Editing a nanobody against a LytTR family regulator

The target is a LytTR family transcriptional regulator from Chitinophagaceae, possibly just one domain of the protein.

Target sequence: MLKPFFVYQNKILIRINPEELVCLVAEKNYTKLFLTHKRYYLVRSTLTGILKKLPPEMFIKVHRAYAVSIFFMDKVDRDQLEIGGQSVPISRRYYTSVIEQLNIIE

Starting nanobody: QVQLVEYGGGSVQAGGYLRLSCVASGSLSGFFWAGWYRQAPGKERELVASIDKGGITDYADSVKGRFTISRDNAKNTVYLQMNSLKPEDTAVYYCAANGVLQPDEDYWGQGTQVTVSS

The site on the target includes a nonpolar patch on strands (V22, C23, F34, I83), a mostly polar stretch from T36 to Y40, and loop residues F72, G84 and G85, which lead into Q86. Numbering runs sequentially along each chain and follows no antibody scheme. All structures and outcomes here come from computation, and none from experiment. Each step edits the best design so far and is compared with it.

1. W to D at position 33, in CDR1, makes the modelled interface deteriorate. The tryptophan lies against target H37 and K38, whereas the aspartate variant cannot be placed reliably. In these surroundings, a small acid apparently fails to make up for the broad ring. The starting design stays.

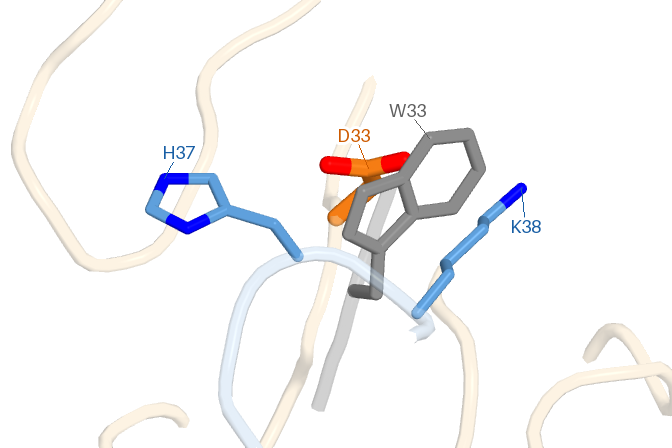
W to D at position 33 beside target H37 and K38, with the old side chain gray, the new one orange and target residues blue. Here and below, any dashes link polar atoms that lie close in one sampled model; the text follows the consensus of the predictions, so the two can differ.

2. With D to K at position 106, in CDR3, the modelled interface deteriorates sharply. The aspartate forms a salt bridge with target K38, and the variant has no dependable binding geometry. Reversing the charge probably turns attraction into repulsion, so D106 is kept.

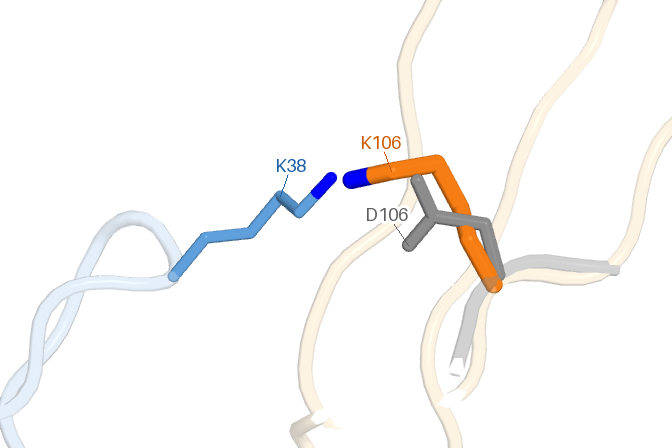
D to K at position 106, overlaid on the earlier pose near target K38.

3. G to R at position 99, in CDR3, improves the modelled interface. The glycine hardly reaches target Q86, while the arginine rests against it. Elsewhere, binder D52 gains contact with target H37, including a hydrogen bond to its backbone, and binder V100 meets target I83. The benefit may come from the longer side chain or from these neighboring adjustments. R99 is carried forward.

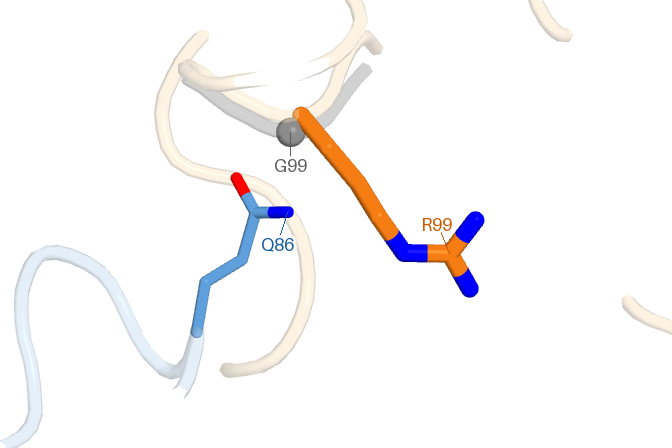
G to R at position 99 next to target Q86.

4. The edit is V to L at position 100, in CDR3, and the modelled interface improves. Leucine keeps valine's contacts with target V22 and I83 and its backbone hydrogen bond to Q86, and also reaches F34. The extra carbon plausibly fills the nonpolar patch better. Binder K53 gains contact with target G85, while binder D52 and I56 stop packing against target H37. L100 joins the best design so far.

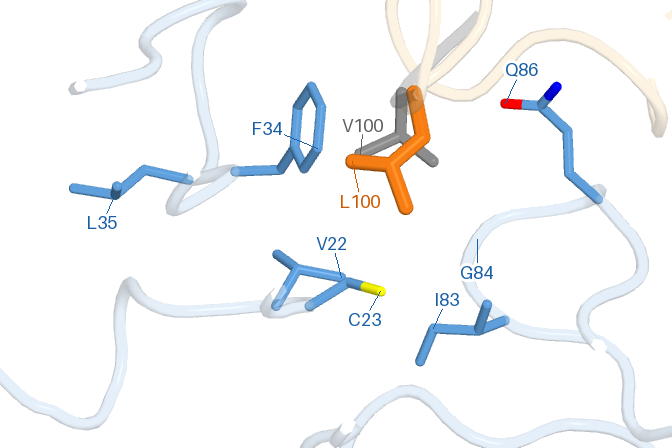
V to L at position 100 among target V22, F34, I83 and Q86.

5. L to F at position 100 causes a large deterioration of the modelled interface. The ring keeps leucine's contacts and adds packing with target C23 and Q86. However, binder F32 and K53 shift away from target G84 and G85, toward I83 and D74, and binder N98 loses a hydrogen bond to target K38. The ring may be too bulky to fit without disturbing its neighbors: touching more residues need not mean fitting better. Leucine stays.

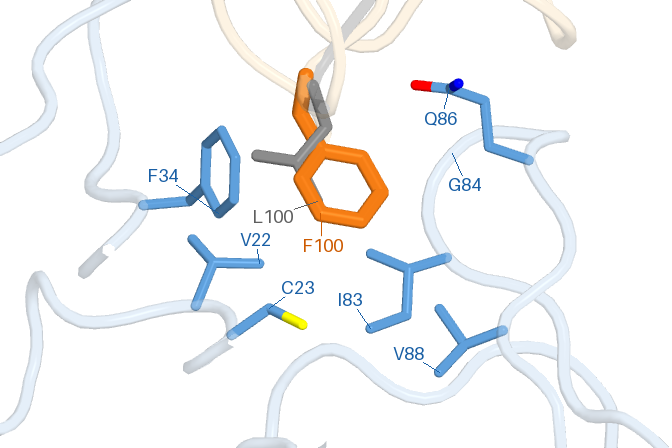
L to F at position 100 among target V22, C23, F34, I83 and Q86.

6. After D to T at position 52, in CDR2, the modelled interface improves. The aspartate lies against target T36 and hydrogen-bonds to the H37 backbone, while threonine only grazes T36. Binder W33 now contacts T36 and bonds to its backbone, although binder L100, L101 and D104 lose packing with target F34, C23 and Y40, respectively. The gain may be indirect, with a neutral neighbor letting W33 settle, but these mixed changes leave that uncertain. T52 is retained.

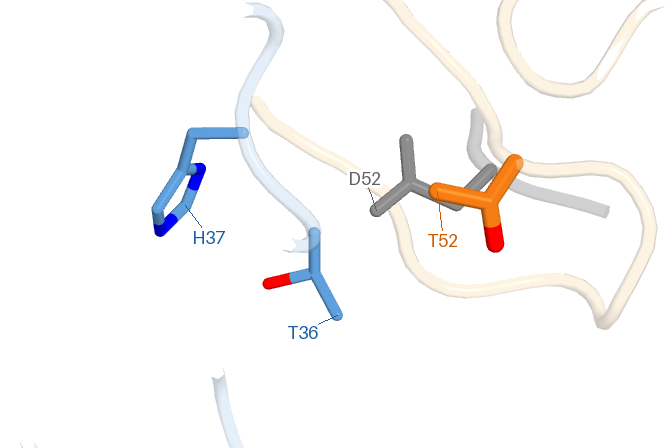
D to T at position 52 near target T36 and H37.

7. G to R at position 30, in CDR1, leaves the modelled interface about the same. Both residues merely skim target G84, G85 and Q86, so the long side chain finds little to do. A salt bridge forms between binder K53 and target D74 without a net benefit. The edit is not kept.

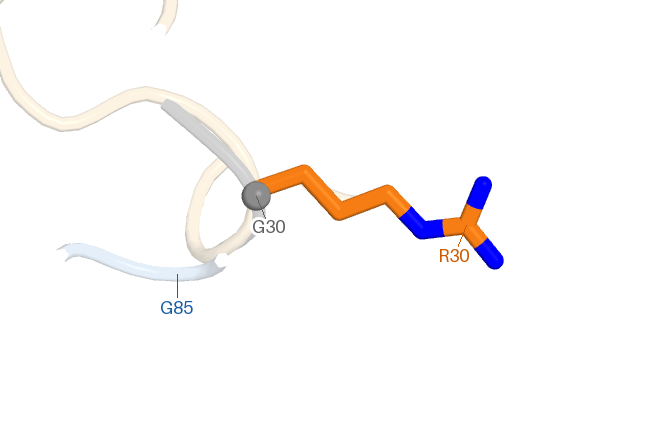
G to R at position 30 near target G85.

8. The edit P to S at position 103, in CDR3, makes the modelled interface deteriorate greatly. Proline sits against the aromatic rings of target F34 and Y40; with serine, no trustworthy complex emerges. Serine offers less nonpolar surface and frees the backbone, and either could unsettle the loop. P103 remains.

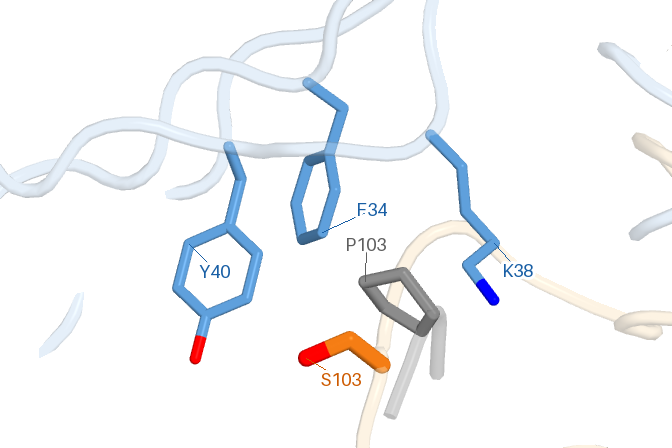
P to S at position 103, overlaid on the earlier pose by target F34, K38 and Y40.

9. With D to G at position 104, in CDR3, the modelled interface deteriorates severely. The aspartate hydrogen-bonds to target Y40, and the glycine variant has no reliable placement. Losing that bond is a plausible cause, as is added loop flexibility. The aspartate stays.

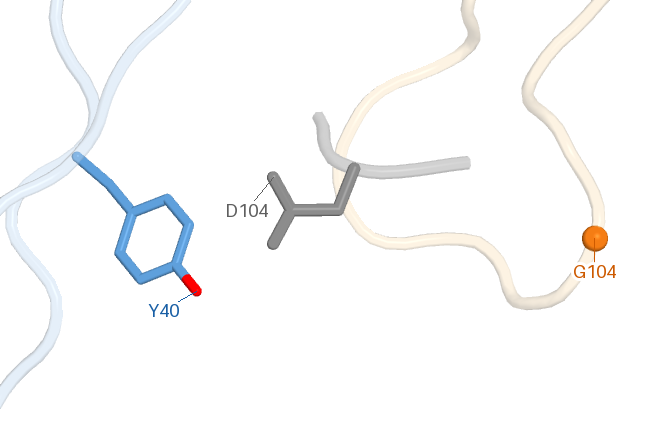
D to G at position 104, overlaid on the earlier pose by target Y40.

10. G to A at position 30 leaves the modelled interface essentially unchanged. Like glycine, alanine only brushes target G84, G85 and Q86, and the salt bridge from binder K53 to target D74 appears again. With small and large replacements both neutral, this position seems peripheral. Glycine is kept.

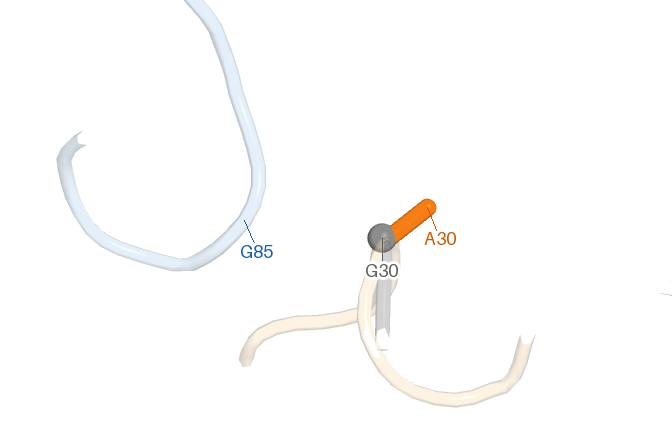
G to A at position 30 near target G85.

11. W to L at position 33 brings a steep deterioration of the modelled interface. Tryptophan now spans target T36, H37 and K38 and hydrogen-bonds to the T36 backbone, while the leucine variant cannot be positioned with confidence. Leucine's side chain makes no hydrogen bonds, which suggests that nonpolar surface alone is insufficient here. The edit is dropped.

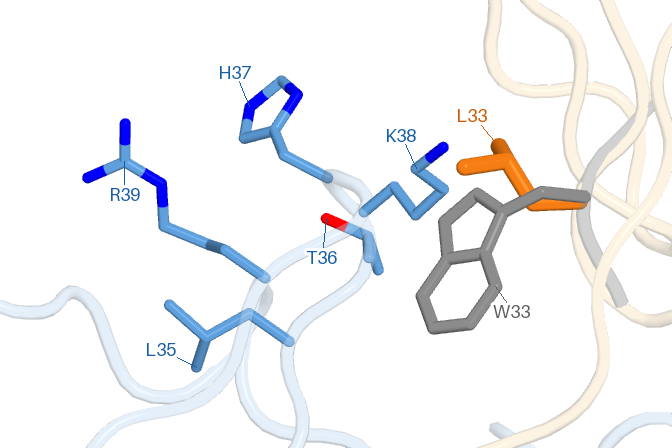
W to L at position 33, overlaid on the earlier pose along target T36, H37 and K38.

12. Following P to L at position 103, the modelled interface deteriorates markedly. Leucine could in principle replace proline's nonpolar contact with target F34 and Y40, yet its complex is too uncertain to interpret. Taken with serine, this points to proline's compact shape or its restraint of the backbone. Proline stays.

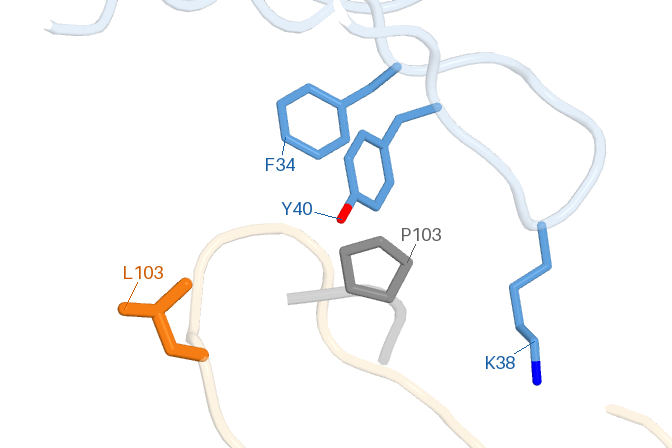
P to L at position 103, overlaid on the earlier pose by target F34, K38 and Y40.

13. The edit is D to A at position 104, and the modelled interface deteriorates heavily. Alanine cannot supply aspartate's hydrogen bond to target Y40, and no credible binding geometry results. Since alanine is less flexible than glycine, the missing carboxylate is the likelier explanation for both outcomes. D104 is retained.

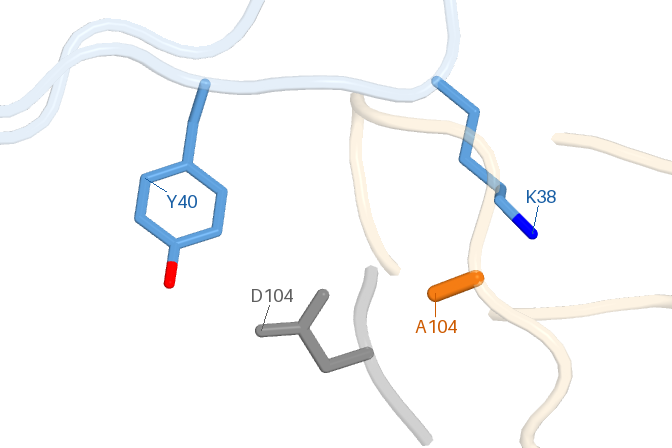
D to A at position 104, overlaid on the earlier pose by target K38 and Y40.

14. I to N at position 56, in CDR2, makes the modelled interface deteriorate. Isoleucine by now leans on target F72, whereas asparagine leaves that ring and scarcely meets T36. A polar amide is presumably a poorer partner for the aromatic surface. I56 remains.

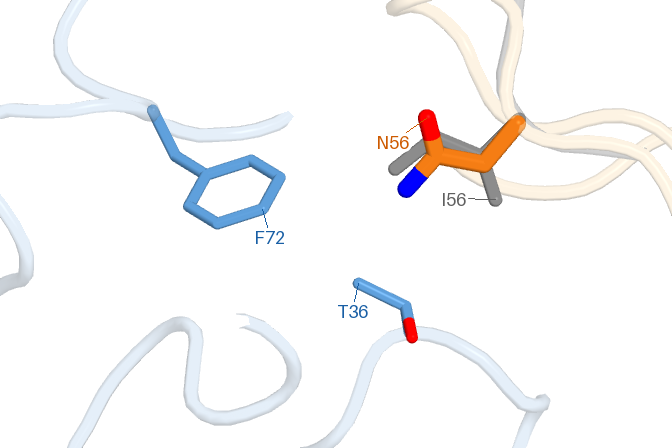
I to N at position 56 near target T36 and F72.

15. With F to N at position 32, in CDR1, the modelled interface deteriorates drastically. The phenylalanine bridges target V22, T36, F72 and G84, and the asparagine variant finds no convincing placement. A small polar group probably cannot fill this largely nonpolar space. F32 is kept.

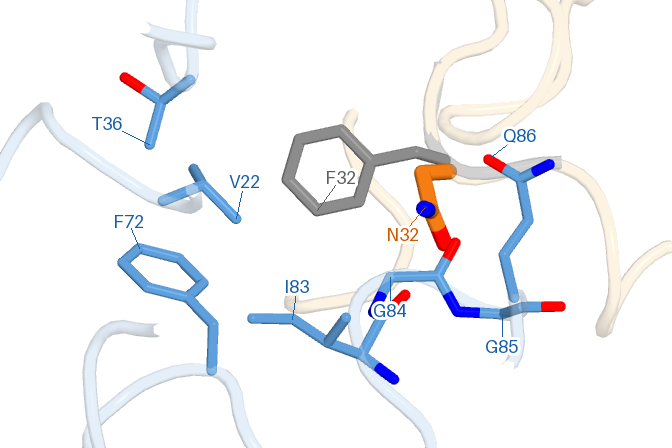
F to N at position 32, overlaid on the earlier pose among target V22, T36, F72 and G84.

16. W to E at position 33 produces a large deterioration of the modelled interface. Glutamate hydrogen-bonds to the backbone of target H37 and K38 and still lies against H37, but gives up tryptophan's bond to T36 and its packing with T36 and K38. Binder P103 picks up contact with target K38. The new bonds apparently do not repay the lost coverage, and the edit is discarded.

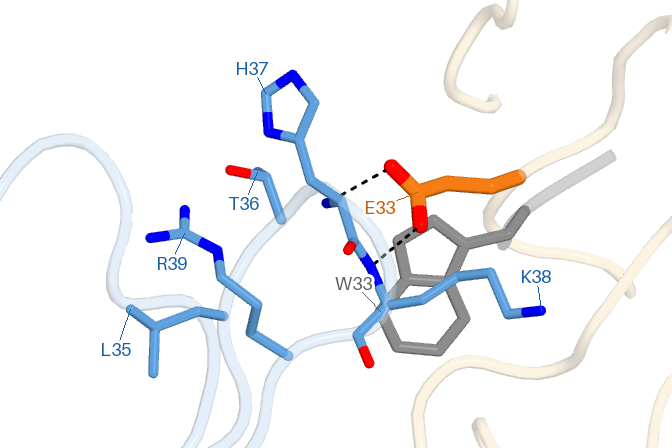
W to E at position 33 along target T36, H37 and K38.

17. Two edits come together, W to D at position 33 and D to K at position 58 in CDR2, and the modelled interface improves. D33 gives up tryptophan's contacts with target T36, but hydrogen-bonds to the backbone of H37 and K38 and packs against both. Where binder D58 hardly reached target H37, K58 lies against it, despite the like charge of nearby target R39. Binder S50 gains a hydrogen bond to target H37, and binder T52 and L101 gain packing with target T36 and C23, respectively.

Removing the acid at 58 may make one at 33 easier to accommodate. Still, neither edit can take the credit: K58 is never tried alone, and the lone D33 of step 1 sits in a different background. Both are carried forward.

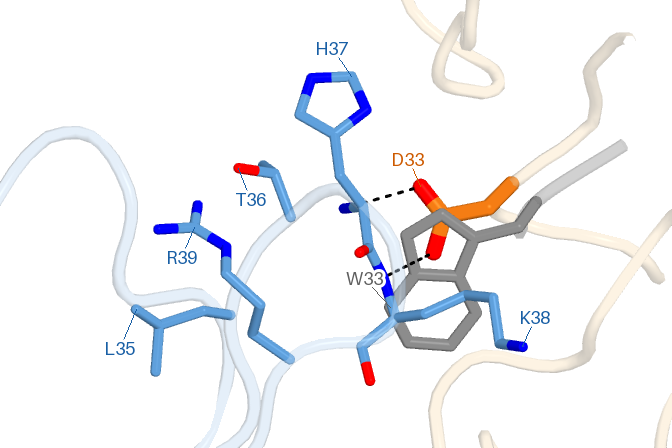
W to D at position 33 along target T36, H37, K38 and R39.

18. L to W at position 101, in CDR3, makes the modelled interface deteriorate sharply. Leucine nestles against target C23, F34 and Q86, with a backbone hydrogen bond to Q86, while the tryptophan variant yields no dependable complex. The double ring is probably too large for this space. L101 stays.

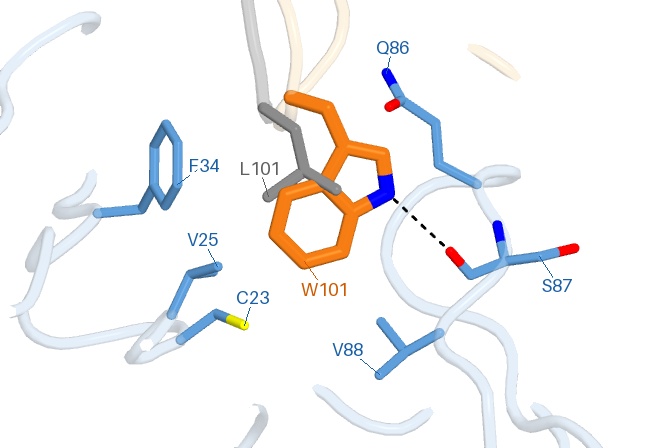
L to W at position 101 among target C23, V25, F34 and Q86.

The best design overall comes from step 17 and carries D33, T52, K58, R99 and L100. Its modelled interface is confidently predicted and greatly improved over the start.

Final nanobody: QVQLVEYGGGSVQAGGYLRLSCVASGSLSGFFDAGWYRQAPGKERELVASITKGGITKYADSVKGRFTISRDNAKNTVYLQMNSLKPEDTAVYYCAANRLLQPDEDYWGQGTQVTVSS

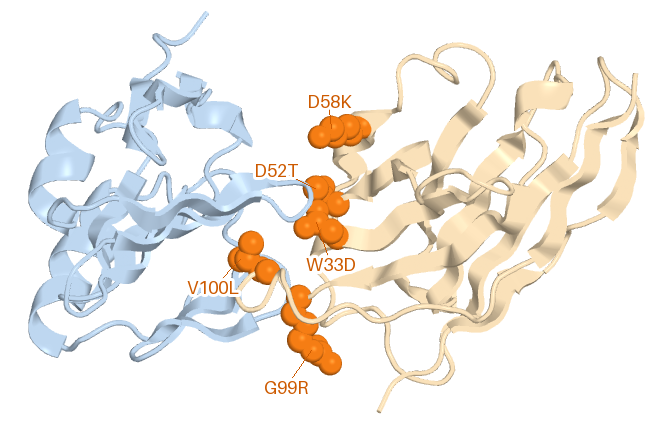
The final complex, with the target pale blue, the binder pale orange and side chains that differ from the start as orange spheres.

Against this target, the predictions favor fitted nonpolar side chains flanked by specific polar contacts. Binder F32 covers target V22, T36, F72 and G84, with binder I56 also against F72. Leucines at 100 and 101 fill the nonpolar patch while their backbones hydrogen-bond to target Q86. Further along CDR3, the models prefer proline at 103 against target F34 and Y40, aspartate at 104 for Y40, and aspartate at 106 for K38.

Around target H37, the favored arrangement is binder D33 together with K58, in a design that already has T52. Arginine is preferred to glycine at 99, though its own contact is not prominent in the final model, and position 30 appears indifferent.

The predictions argue against aromatic bulk at 100 or 101, small polar replacements at 32 or 56, replacing P103, removing the acid at 104, a positive charge at 106, and exchanging W33 on its own.